# Designing a minibinder against a Bacteroidota EVE domain protein

The target is an EVE domain-containing protein from Bacteroidota, and the sequence used may be just one domain of it.

Target sequence: MNNNNRTWLAFANRKRCRHADAIHALGFISWRMGRARFAIGDVVYLFMSDERCVRFKLIVTAENCKREDQAFWEEASPNDITYKLELLEEYDGAHLSEQELCKHGFKGGRALEVPNCNNTELISYIQTIF

The starting design is a helical minibinder of 90 residues.

Starting sequence: GEEELIEAIEKLKKFGERILKNSKNFTLEELKRKVEIFLRGQDILEKIQHKENLVLGRAFDILDEQEERLEDVLIKREQEEEEKKKKKKQ

Predicted complex (target, then binder):
């Protein structure tokens, strides 16, 4: 990854989609091209709303895609245009829990923009653990 | 402080609920404007959380879910308007 690409922390809402199951079955998930302004090659760390931890390191490999993870949605999936986020690594330990992330500047909420993406301590911590 | 931010989050949540409940009563342009107001509010509250060094992640989870649902409605309405244009051109 070159230094022109950004790193993101995204919120995976388990109420709407079984993201972990989708990643395990497909090797990727579809992520709505709404407010997200990803670029191909960006890294996206996925915070799991049910487990309250970061579990997956994903990479943006395509944009302007049809949604392909519909089978894993708990409700009707939207008919939207998406990024393809492919799995790079999965972390199954205890060091990326919400409590641990908060020690390094995590405050919750949407993590797609400047405050969390520019939190170099938080991002560095996450990168060190993967 | 924290109590004021929590109250603001709840007010924004209620505003989003009103948009969802009344979405059929808005034109697409009105709906876009109202959703944009919601999104700007979300951005402002998130920045306040960071400026004041508060940790209210679960409260913001609620706003994230509501943003997703507002986007669903907007996408559906945009698709419906596009279908109307195709029928008129046929």
């Amino acid at each position: 990854m070159n230094n022109n690409n950004r790193t993101w922390l995204a919120f995976a809402n388990r109420k709407r989609c079984r993201h972990a199951d989708a990643i395990h079955a497909l090797g990727f998930i579809s992520w709505r091209m709404g407010r997200a302004r990803f670029a191909i090659g960006d890294v996206v760390y996925l915070f799991m709303s049910d487990e309250r931890c970061v579990r997956f390191k994903l990479i943006v490999t395509a944009e302007n895609c049809k949604r392909e993870d519909q089978a894993f949605w708990e409700e009707a999936s939207p008919n939207d245009i998406t990024y393809k986020l492919e799995l790079l690594e999965e972390y199954d330990g205890a060091h990326l829990s919400e409590q641990e992330l908060c020690k390094h500047g995590f405050k919750g909420g949407r993590a797609l923009e400047v405050p969390n993406c520019n939190n170099t301590e938080l991002i560095s911590y996450i990168q060190t653990i993967f | 402080g924290e109590e004021e931010l929590i109250e603001a989050i709840e007010k924004l949540k209620k505003f989003g609920e009103r948009i969802l409940k009344n979405s059929k009563n808005f034109t697409l342009e009105e709906l876009k404007r109202k959703v944009e107001i919601f999104l700007r509010g979300q951005d402002i509250l998130e920045k306040i959380q960071h400026k004041e060094n508060l940790v209210l992640g679960r409260a913001f989870d609620i706003l994230d879910e509501q943003e997703e649902r507002l986007e669903d409605v907007l996408i559906k309405r945009e698709q419906e308007e596009e279908e109307k244009k195709k029928k008129k051109k046929q």

The target's site is rich in positive charge. Its strands supply Phe11, Arg32 and Arg52, while its loops supply Asn13, Lys15, Arg16, Arg35 and the stretch from Phe106 to Arg110. Glu98 and Cys102 lie in a helical part. The binder faces this surface with its second and third helices and the loop between them.

All structures and outcomes here are computed rather than measured, so real binding may differ. Each mutant is built from and compared with the parent, the best design up to that point.

## Glu65Asp

What does Glu65Asp, a shorter acid in the binder's third helix, do? Predicted binding is stronger. The glutamate forms a salt bridge with target Lys15, whereas the aspartate hydrogen-bonds to target Asn13. The shorter reach probably suits this neighbor, and binder Glu68 now rests against Asn13 too. This mutant becomes the parent.

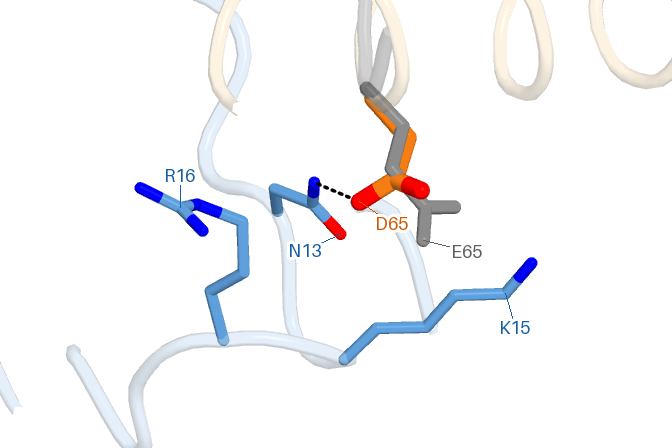
Glu65Asp is shown with target Asn13, Lys15 and Arg16, with the old side chain gray, the new one orange and target residues blue. In every panel, a dashed line is a polar contact in that particular model; a bond that most other predictions lack is treated as absent in the text.

## Asp64Asn

How does Asp64Asn, next door in the same helix, fare? It ranks worse and is not kept. Both side chains lie against target Phe11, but the binder loses Glu67's salt bridge to target Arg35 and Asn53's hydrogen bond to target Lys107. Giving up a negative charge on so basic a surface may be costly when no new packing comes in return.

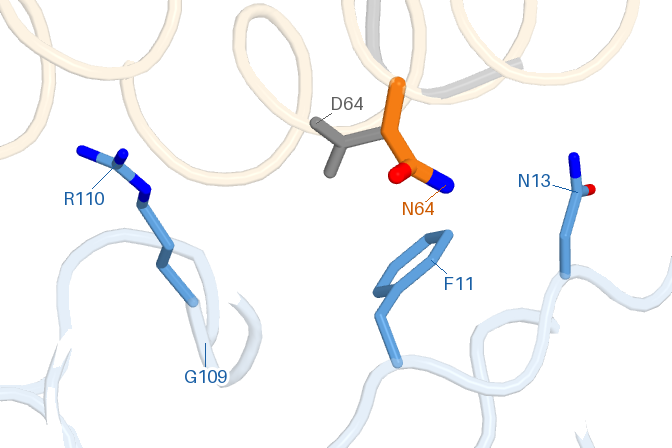
Asp64Asn is shown with target Phe11, Asn13, Gly109 and Arg110.

## Leu39Met/Glu67Leu/Glu71Ala

What follows from Leu39Met/Glu67Leu/Glu71Ala, spanning the second and third helices? The modelled interaction gets weaker, so the parent stays. Binder Glu67 pairs with target Arg35 and Arg110, and Glu71 with target Arg32; their nonpolar substitutes cannot form these salt bridges. Met39 also leaves Arg35, and the binder shifts on the target. Lost charge pairing is a plausible cause, though the three effects cannot be separated.

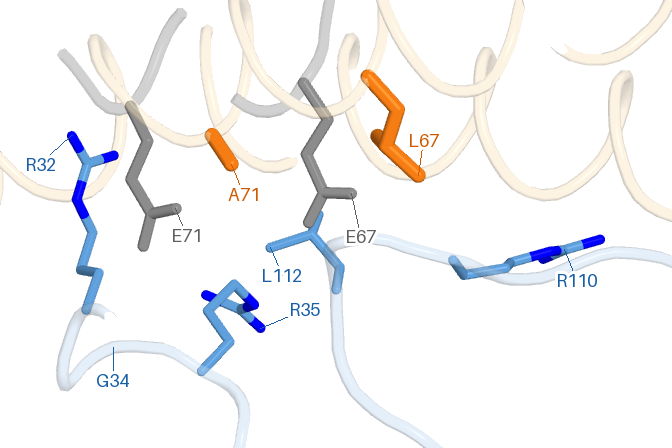
Glu67Leu and Glu71Ala are shown with target Arg32, Gly34, Arg35, Arg110 and Leu112.

## Leu39Phe/Gly57Pro

What about Leu39Phe/Gly57Pro, in the second helix and the loop after it? The pair is expected to enhance affinity. Phe39 lies against target Arg35, as the leucine does. Gly57 only brushes the target, while Pro57 nestles against its Glu98 and Cys102, and binder Leu56 gains a backbone-to-backbone hydrogen bond with target Lys107. Proline may stiffen the loop in a useful shape, but neither replacement is tested alone. Both are carried forward.

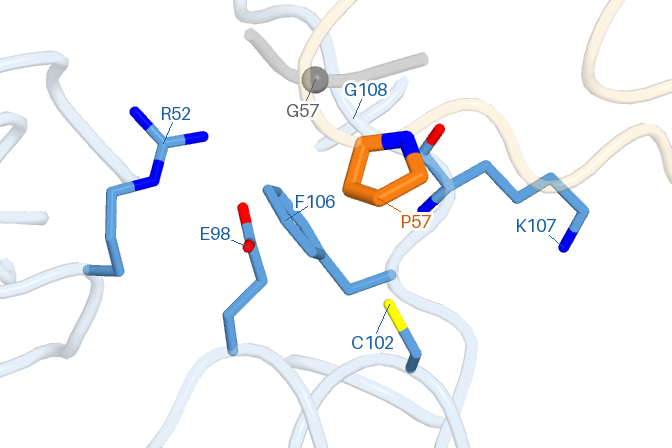
Gly57Pro is shown with target Arg52, Glu98, Cys102, Phe106, Lys107 and Gly108.

## Asp43Ile/Gln49Trp/Asp61Trp

How does the binder respond to Asp43Ile/Gln49Trp/Asp61Trp, across both interface helices? It underperforms in silico, and the replacements are dropped. Trp49 keeps the hydrogen bond to the backbone of target Lys107 and spreads over Gly108 and Gly109. Ile43 meets target Glu113, and Trp61 meets target Lys15 and Ser49. This packing apparently fails to repay the lost salt bridges from binder Asp43 and Asp61 to target Arg35 and Arg52, respectively.

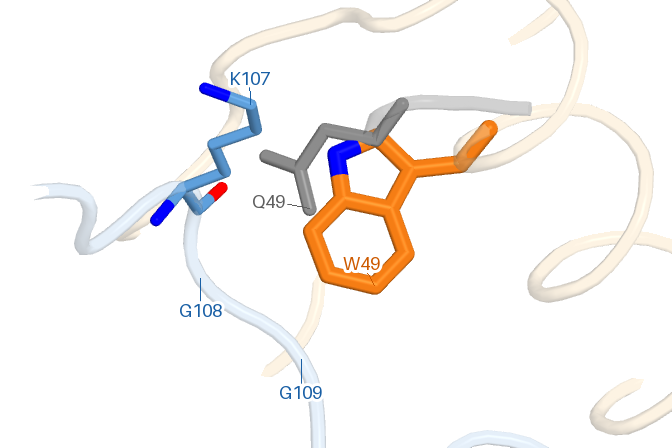
Gln49Trp is shown with target Lys107, Gly108 and Gly109.

## Gln49Arg/Glu68Ala/Ile75Tyr

Where does Gln49Arg/Glu68Ala/Ile75Tyr, also spread over both helices, leave the design? Predicted binding is much weaker, and the parent is retained. Binder Glu68 hydrogen-bonds to target Asn13 and pairs with target Arg16, and alanine can do neither. Arg49 bonds to the backbone of target Lys107 and Gly108, but brings positive charge to a basic site. Position 75, now tyrosine, moves from target Arg32 to Asn79 and Asp80. Losing Glu68 is one likely contributor.

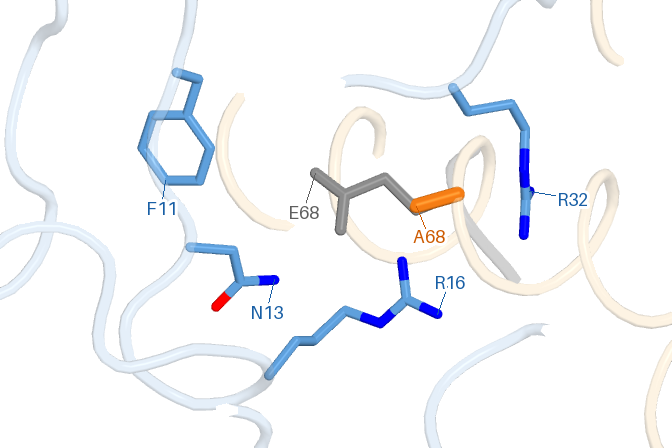
Glu68Ala is shown with target Phe11, Asn13, Arg16 and Arg32.

## Glu71Arg

What is the effect of Glu71Arg, a charge reversal in the third helix? It is expected to reduce affinity and is set aside. The glutamate pairs with target Arg32 and hydrogen-bonds to the backbone of target Arg35. Arginine loses both bonds, leans on Arg35 and puts its charge near target Arg110. Trading attraction for repulsion probably explains the result.

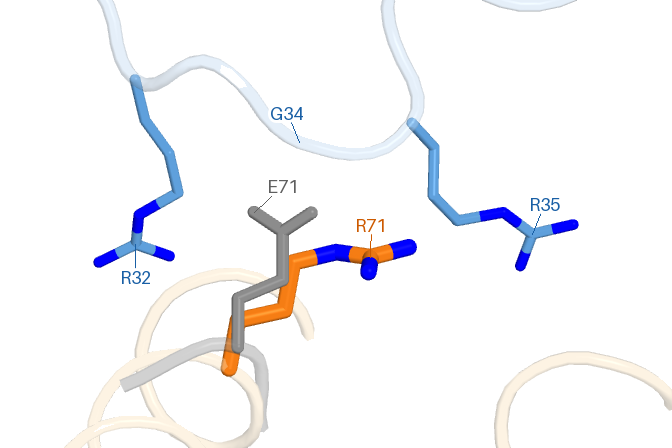
Glu71Arg is shown with target Arg32, Gly34 and Arg35.

## Glu46Gln/Asp64Phe/Ile75Leu

How does Glu46Gln/Asp64Phe/Ile75Leu, in the second and third helices, compare? It outperforms the parent in silico and takes its place. Binder Asp64 touches target Phe11 and bonds to the backbone of target Arg110, while Phe64 covers Phe11, Gly109 and Arg110. Gln46 largely lets go of Arg110, and Leu75 contacts target Asp80 instead of Arg32. The ring may supply packing that asparagine at 64 could not, although the gain belongs to the three replacements together.

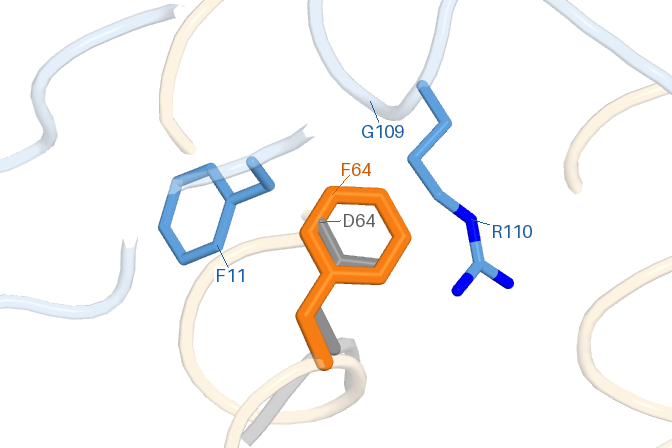
Asp64Phe is shown with target Phe11, Gly109 and Arg110.

## Phe39Glu/Glu71Gln

What comes of Phe39Glu/Glu71Gln, which adds an acid to the second helix and takes one from the third? The mutant ranks worse and is discarded. Glu39 gives up the ring's contact with target Arg35 without finding a salt bridge. Gln71 loses the bonds to target Arg32 and Arg35, and binder Gln42 also releases Arg35. Negative charge seems to help only where it reaches a partner.

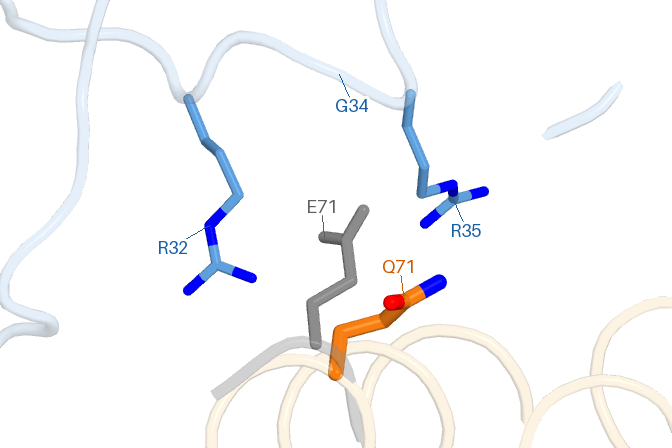
Glu71Gln is shown with target Arg32, Gly34 and Arg35.

## Leu56Pro/Glu71Gln

And Leu56Pro/Glu71Gln, which combines the same amide with a loop proline? Predicted binding is about the same, so the parent stays. Proline has no backbone NH, and position 56 loses its bond to target Lys107. Gln71 still touches target Arg32, without a salt bridge. New contacts from binder His50 to target Lys107, and from Pro57 to target Phe106 and Lys107, may compensate. The acid at 71 thus appears dispensable in some settings.

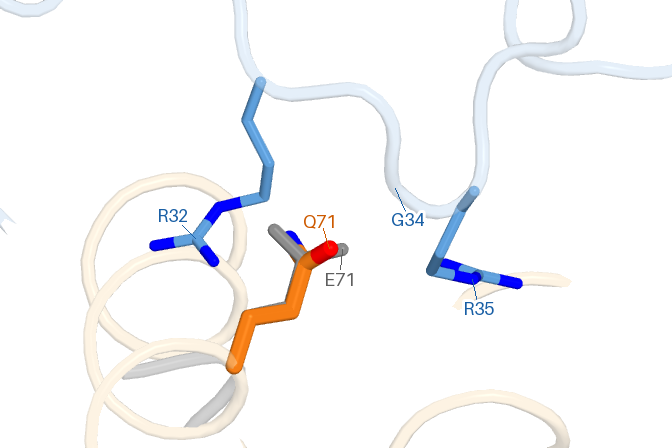
Glu71Gln is shown beside target Arg32, Gly34 and Arg35.

## Leu56Gln/Asp61Leu/Glu68Gln

What does Leu56Gln/Asp61Leu/Glu68Gln do to the loop and third helix? The modelled interaction gets much weaker, and none of it is kept. Gln56 preserves the backbone bond with target Lys107. Leu61 lies against target Phe11 and Phe47 but cannot pair with Arg52. Gln68 hydrogen-bonds to target Asn13 and Arg16, yet loses the Arg16 salt bridge. Neutral contacts appear to be poor substitutes for these charge pairs.

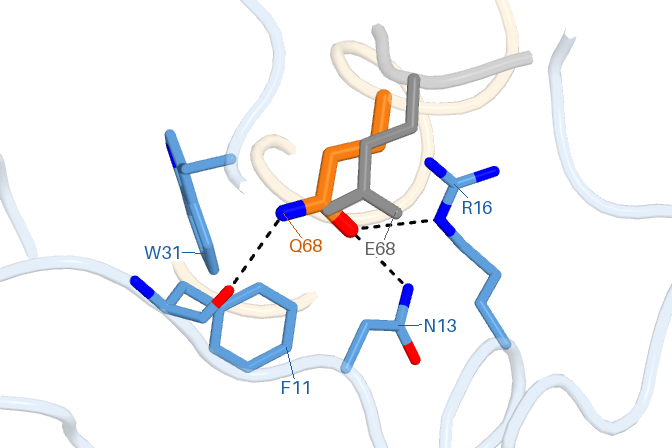
Glu68Gln is shown with target Phe11, Asn13, Arg16 and Trp31.

## Gln49Asp/Asp65Met/Glu68Asp

How does Gln49Asp/Asp65Met/Glu68Asp, involving both helices, turn out? It ranks far worse, leaving the parent in place. Asp49 loses the hydrogen bond to the backbone of target Lys107. Met65 touches target Phe11 and Asn13 but forfeits the Asn13 hydrogen bond. Asp68 keeps its charge yet neither bonds to Asn13 nor forms a salt bridge with target Arg16, which suggests that length matters at this position too.

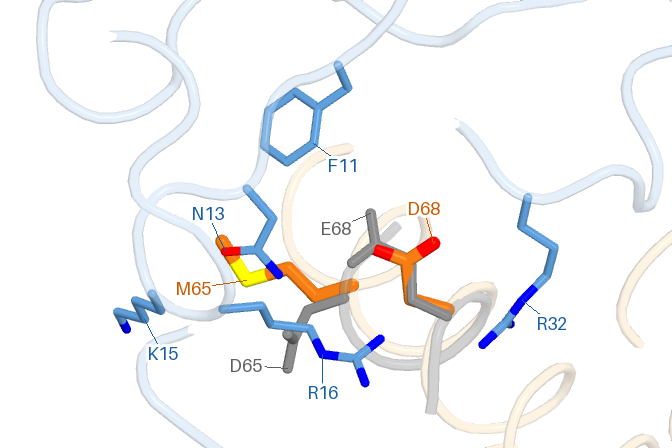
Glu68Asp and Asp65Met are shown with target Phe11, Asn13, Lys15, Arg16 and Arg32.

## Leu56Phe/Glu68Gln

What happens with Leu56Phe/Glu68Gln, in the loop and third helix? The pair is expected to reduce affinity sharply and is dropped. Phe56 loses the backbone bond to target Lys107, and binder Asn53 and Val55 come away from that lysine as well. Gln68 again swaps the salt bridge with target Arg16 for a hydrogen bond. Either loss could contribute.

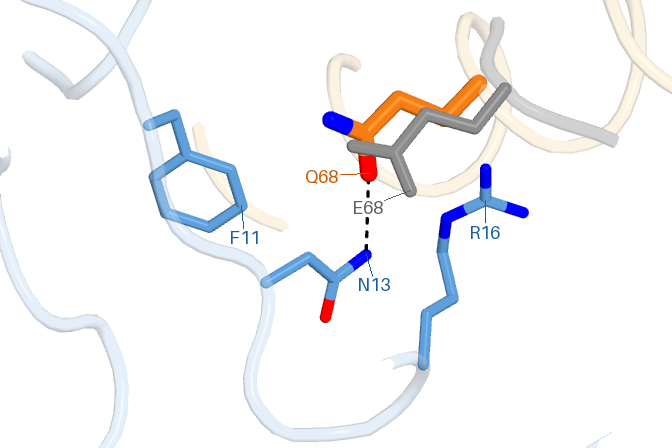
Glu68Gln is shown with target Phe11, Asn13 and Arg16.

## Gln49Met

What difference does Gln49Met make in the second helix? The ranking is essentially unchanged, and the parent keeps its glutamine. Methionine gives up the hydrogen bond to the backbone of target Lys107 but lies along both Lys107 and Gly108. The extra packing may offset the missing bond.

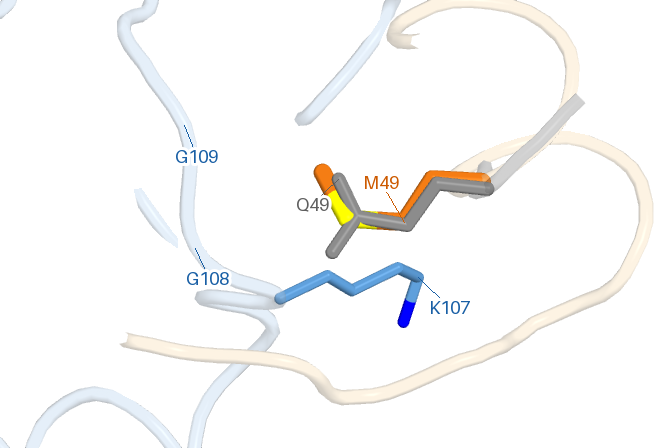
Gln49Met is shown with target Lys107, Gly108 and Gly109.

## Leu56Asp/Asp65Glu/Glu68Gln

How does Leu56Asp/Asp65Glu/Glu68Gln, in the loop and third helix, perform? Predicted binding is weaker, so it is not adopted. Asp56 loses the backbone bond to target Lys107 and sits near the like charge of target Glu98. Glu65 returns from target Asn13 to Lys15, undoing the earlier favorable replacement, and Gln68 lacks the salt bridge to target Arg16. Each is a plausible cost.

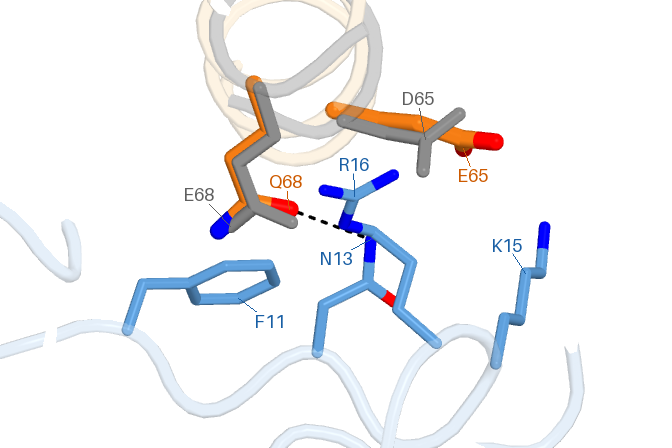
Glu68Gln and Asp65Glu are shown with target Phe11, Asn13, Lys15 and Arg16.

## Phe64Tyr

What does Phe64Tyr, an added hydroxyl in the third helix, change? The modelled interaction holds about level, and phenylalanine stays. Either ring covers target Phe11, Gly109 and Arg110. The hydroxyl finds no hydrogen bond to the target, so the ring itself seems to do the work.

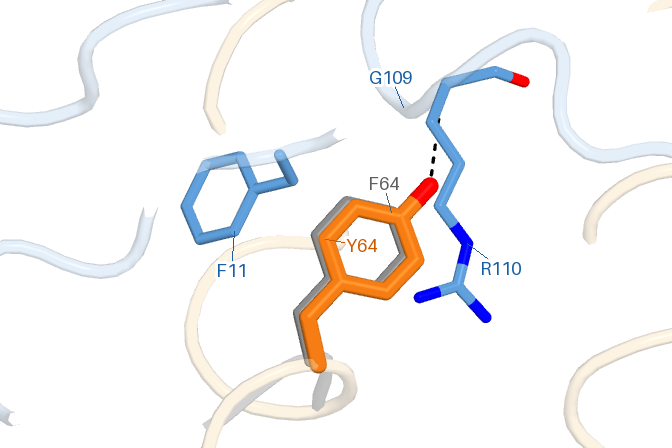
Phe64Tyr is shown with target Phe11, Gly109 and Arg110.

## Arg58Gln/Phe60Met

What results from Arg58Gln/Phe60Met, where the loop meets the third helix? The mutant underperforms in silico and is not kept. Binder Arg58 lies against target Arg52 despite their like charges, and forms a salt bridge with target Glu98; glutamine hardly reaches either. Phe60 has no lasting target contact, and Met60 only grazes target Lys107. Binder Gln49 and Leu56 also lose their bonds to Lys107, so the original pair may help position the loop.

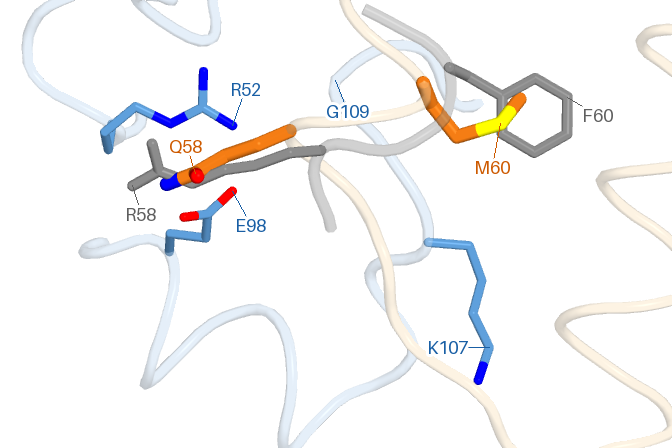
Arg58Gln and Phe60Met are shown with target Arg52, Glu98, Lys107 and Gly109.

## The resulting design

The best design overall carries Leu39Phe/Glu46Gln/Gly57Pro/Asp64Phe/Glu65Asp/Ile75Leu. It ranks far better than the start, and its interface is predicted with confidence.

Final sequence: GEEELIEAIEKLKKFGERILKNSKNFTLEELKRKVEIFFRGQDILQKIQHKENLVLPRAFDILFDQEERLEDVLLKREQEEEEKKKKKKQ

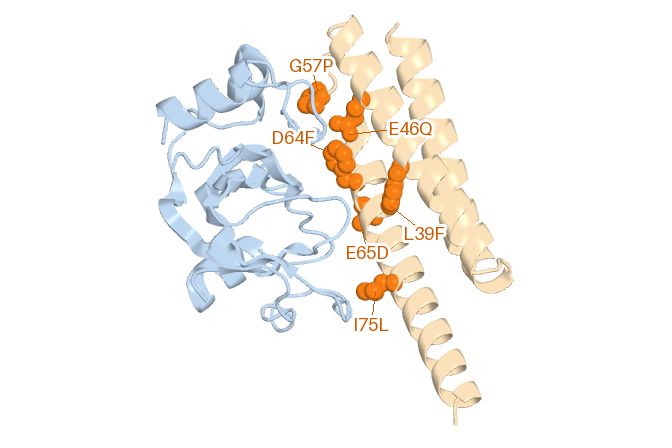
The whole final complex is shown with the target pale blue, the binder pale orange and side chains that differ from the start as orange spheres.

## What this target wants from a binder

The predictions favor acids placed to reach the target's arginines: binder Asp43 for Arg35, Asp61 for Arg52, Glu67 for Arg35 and Arg110, Glu68 for Arg16, and Glu71 and Asp72 for Arg32. Every mutant lacking Glu68 ranks worse, usually by a wide margin, though all carry other replacements. At binder position 65, a short aspartate bonded to target Asn13 is preferred to glutamate.

They also favor well-placed packing: a phenylalanine or tyrosine ring at binder position 64 over target Phe11, Gly109 and Arg110, and Phe39 on target Arg35 together with Pro57 against target Glu98 and Cys102. The binder's loop does well lying along target Lys107, with Arg58 reaching target Glu98. Nearby, binder position 49 accepts glutamine or methionine.

The modelled results argue against a positive charge at binder position 71, an amide in place of the acid at 64, and trading the acids at 61, 67 or 68 for neutral side chains.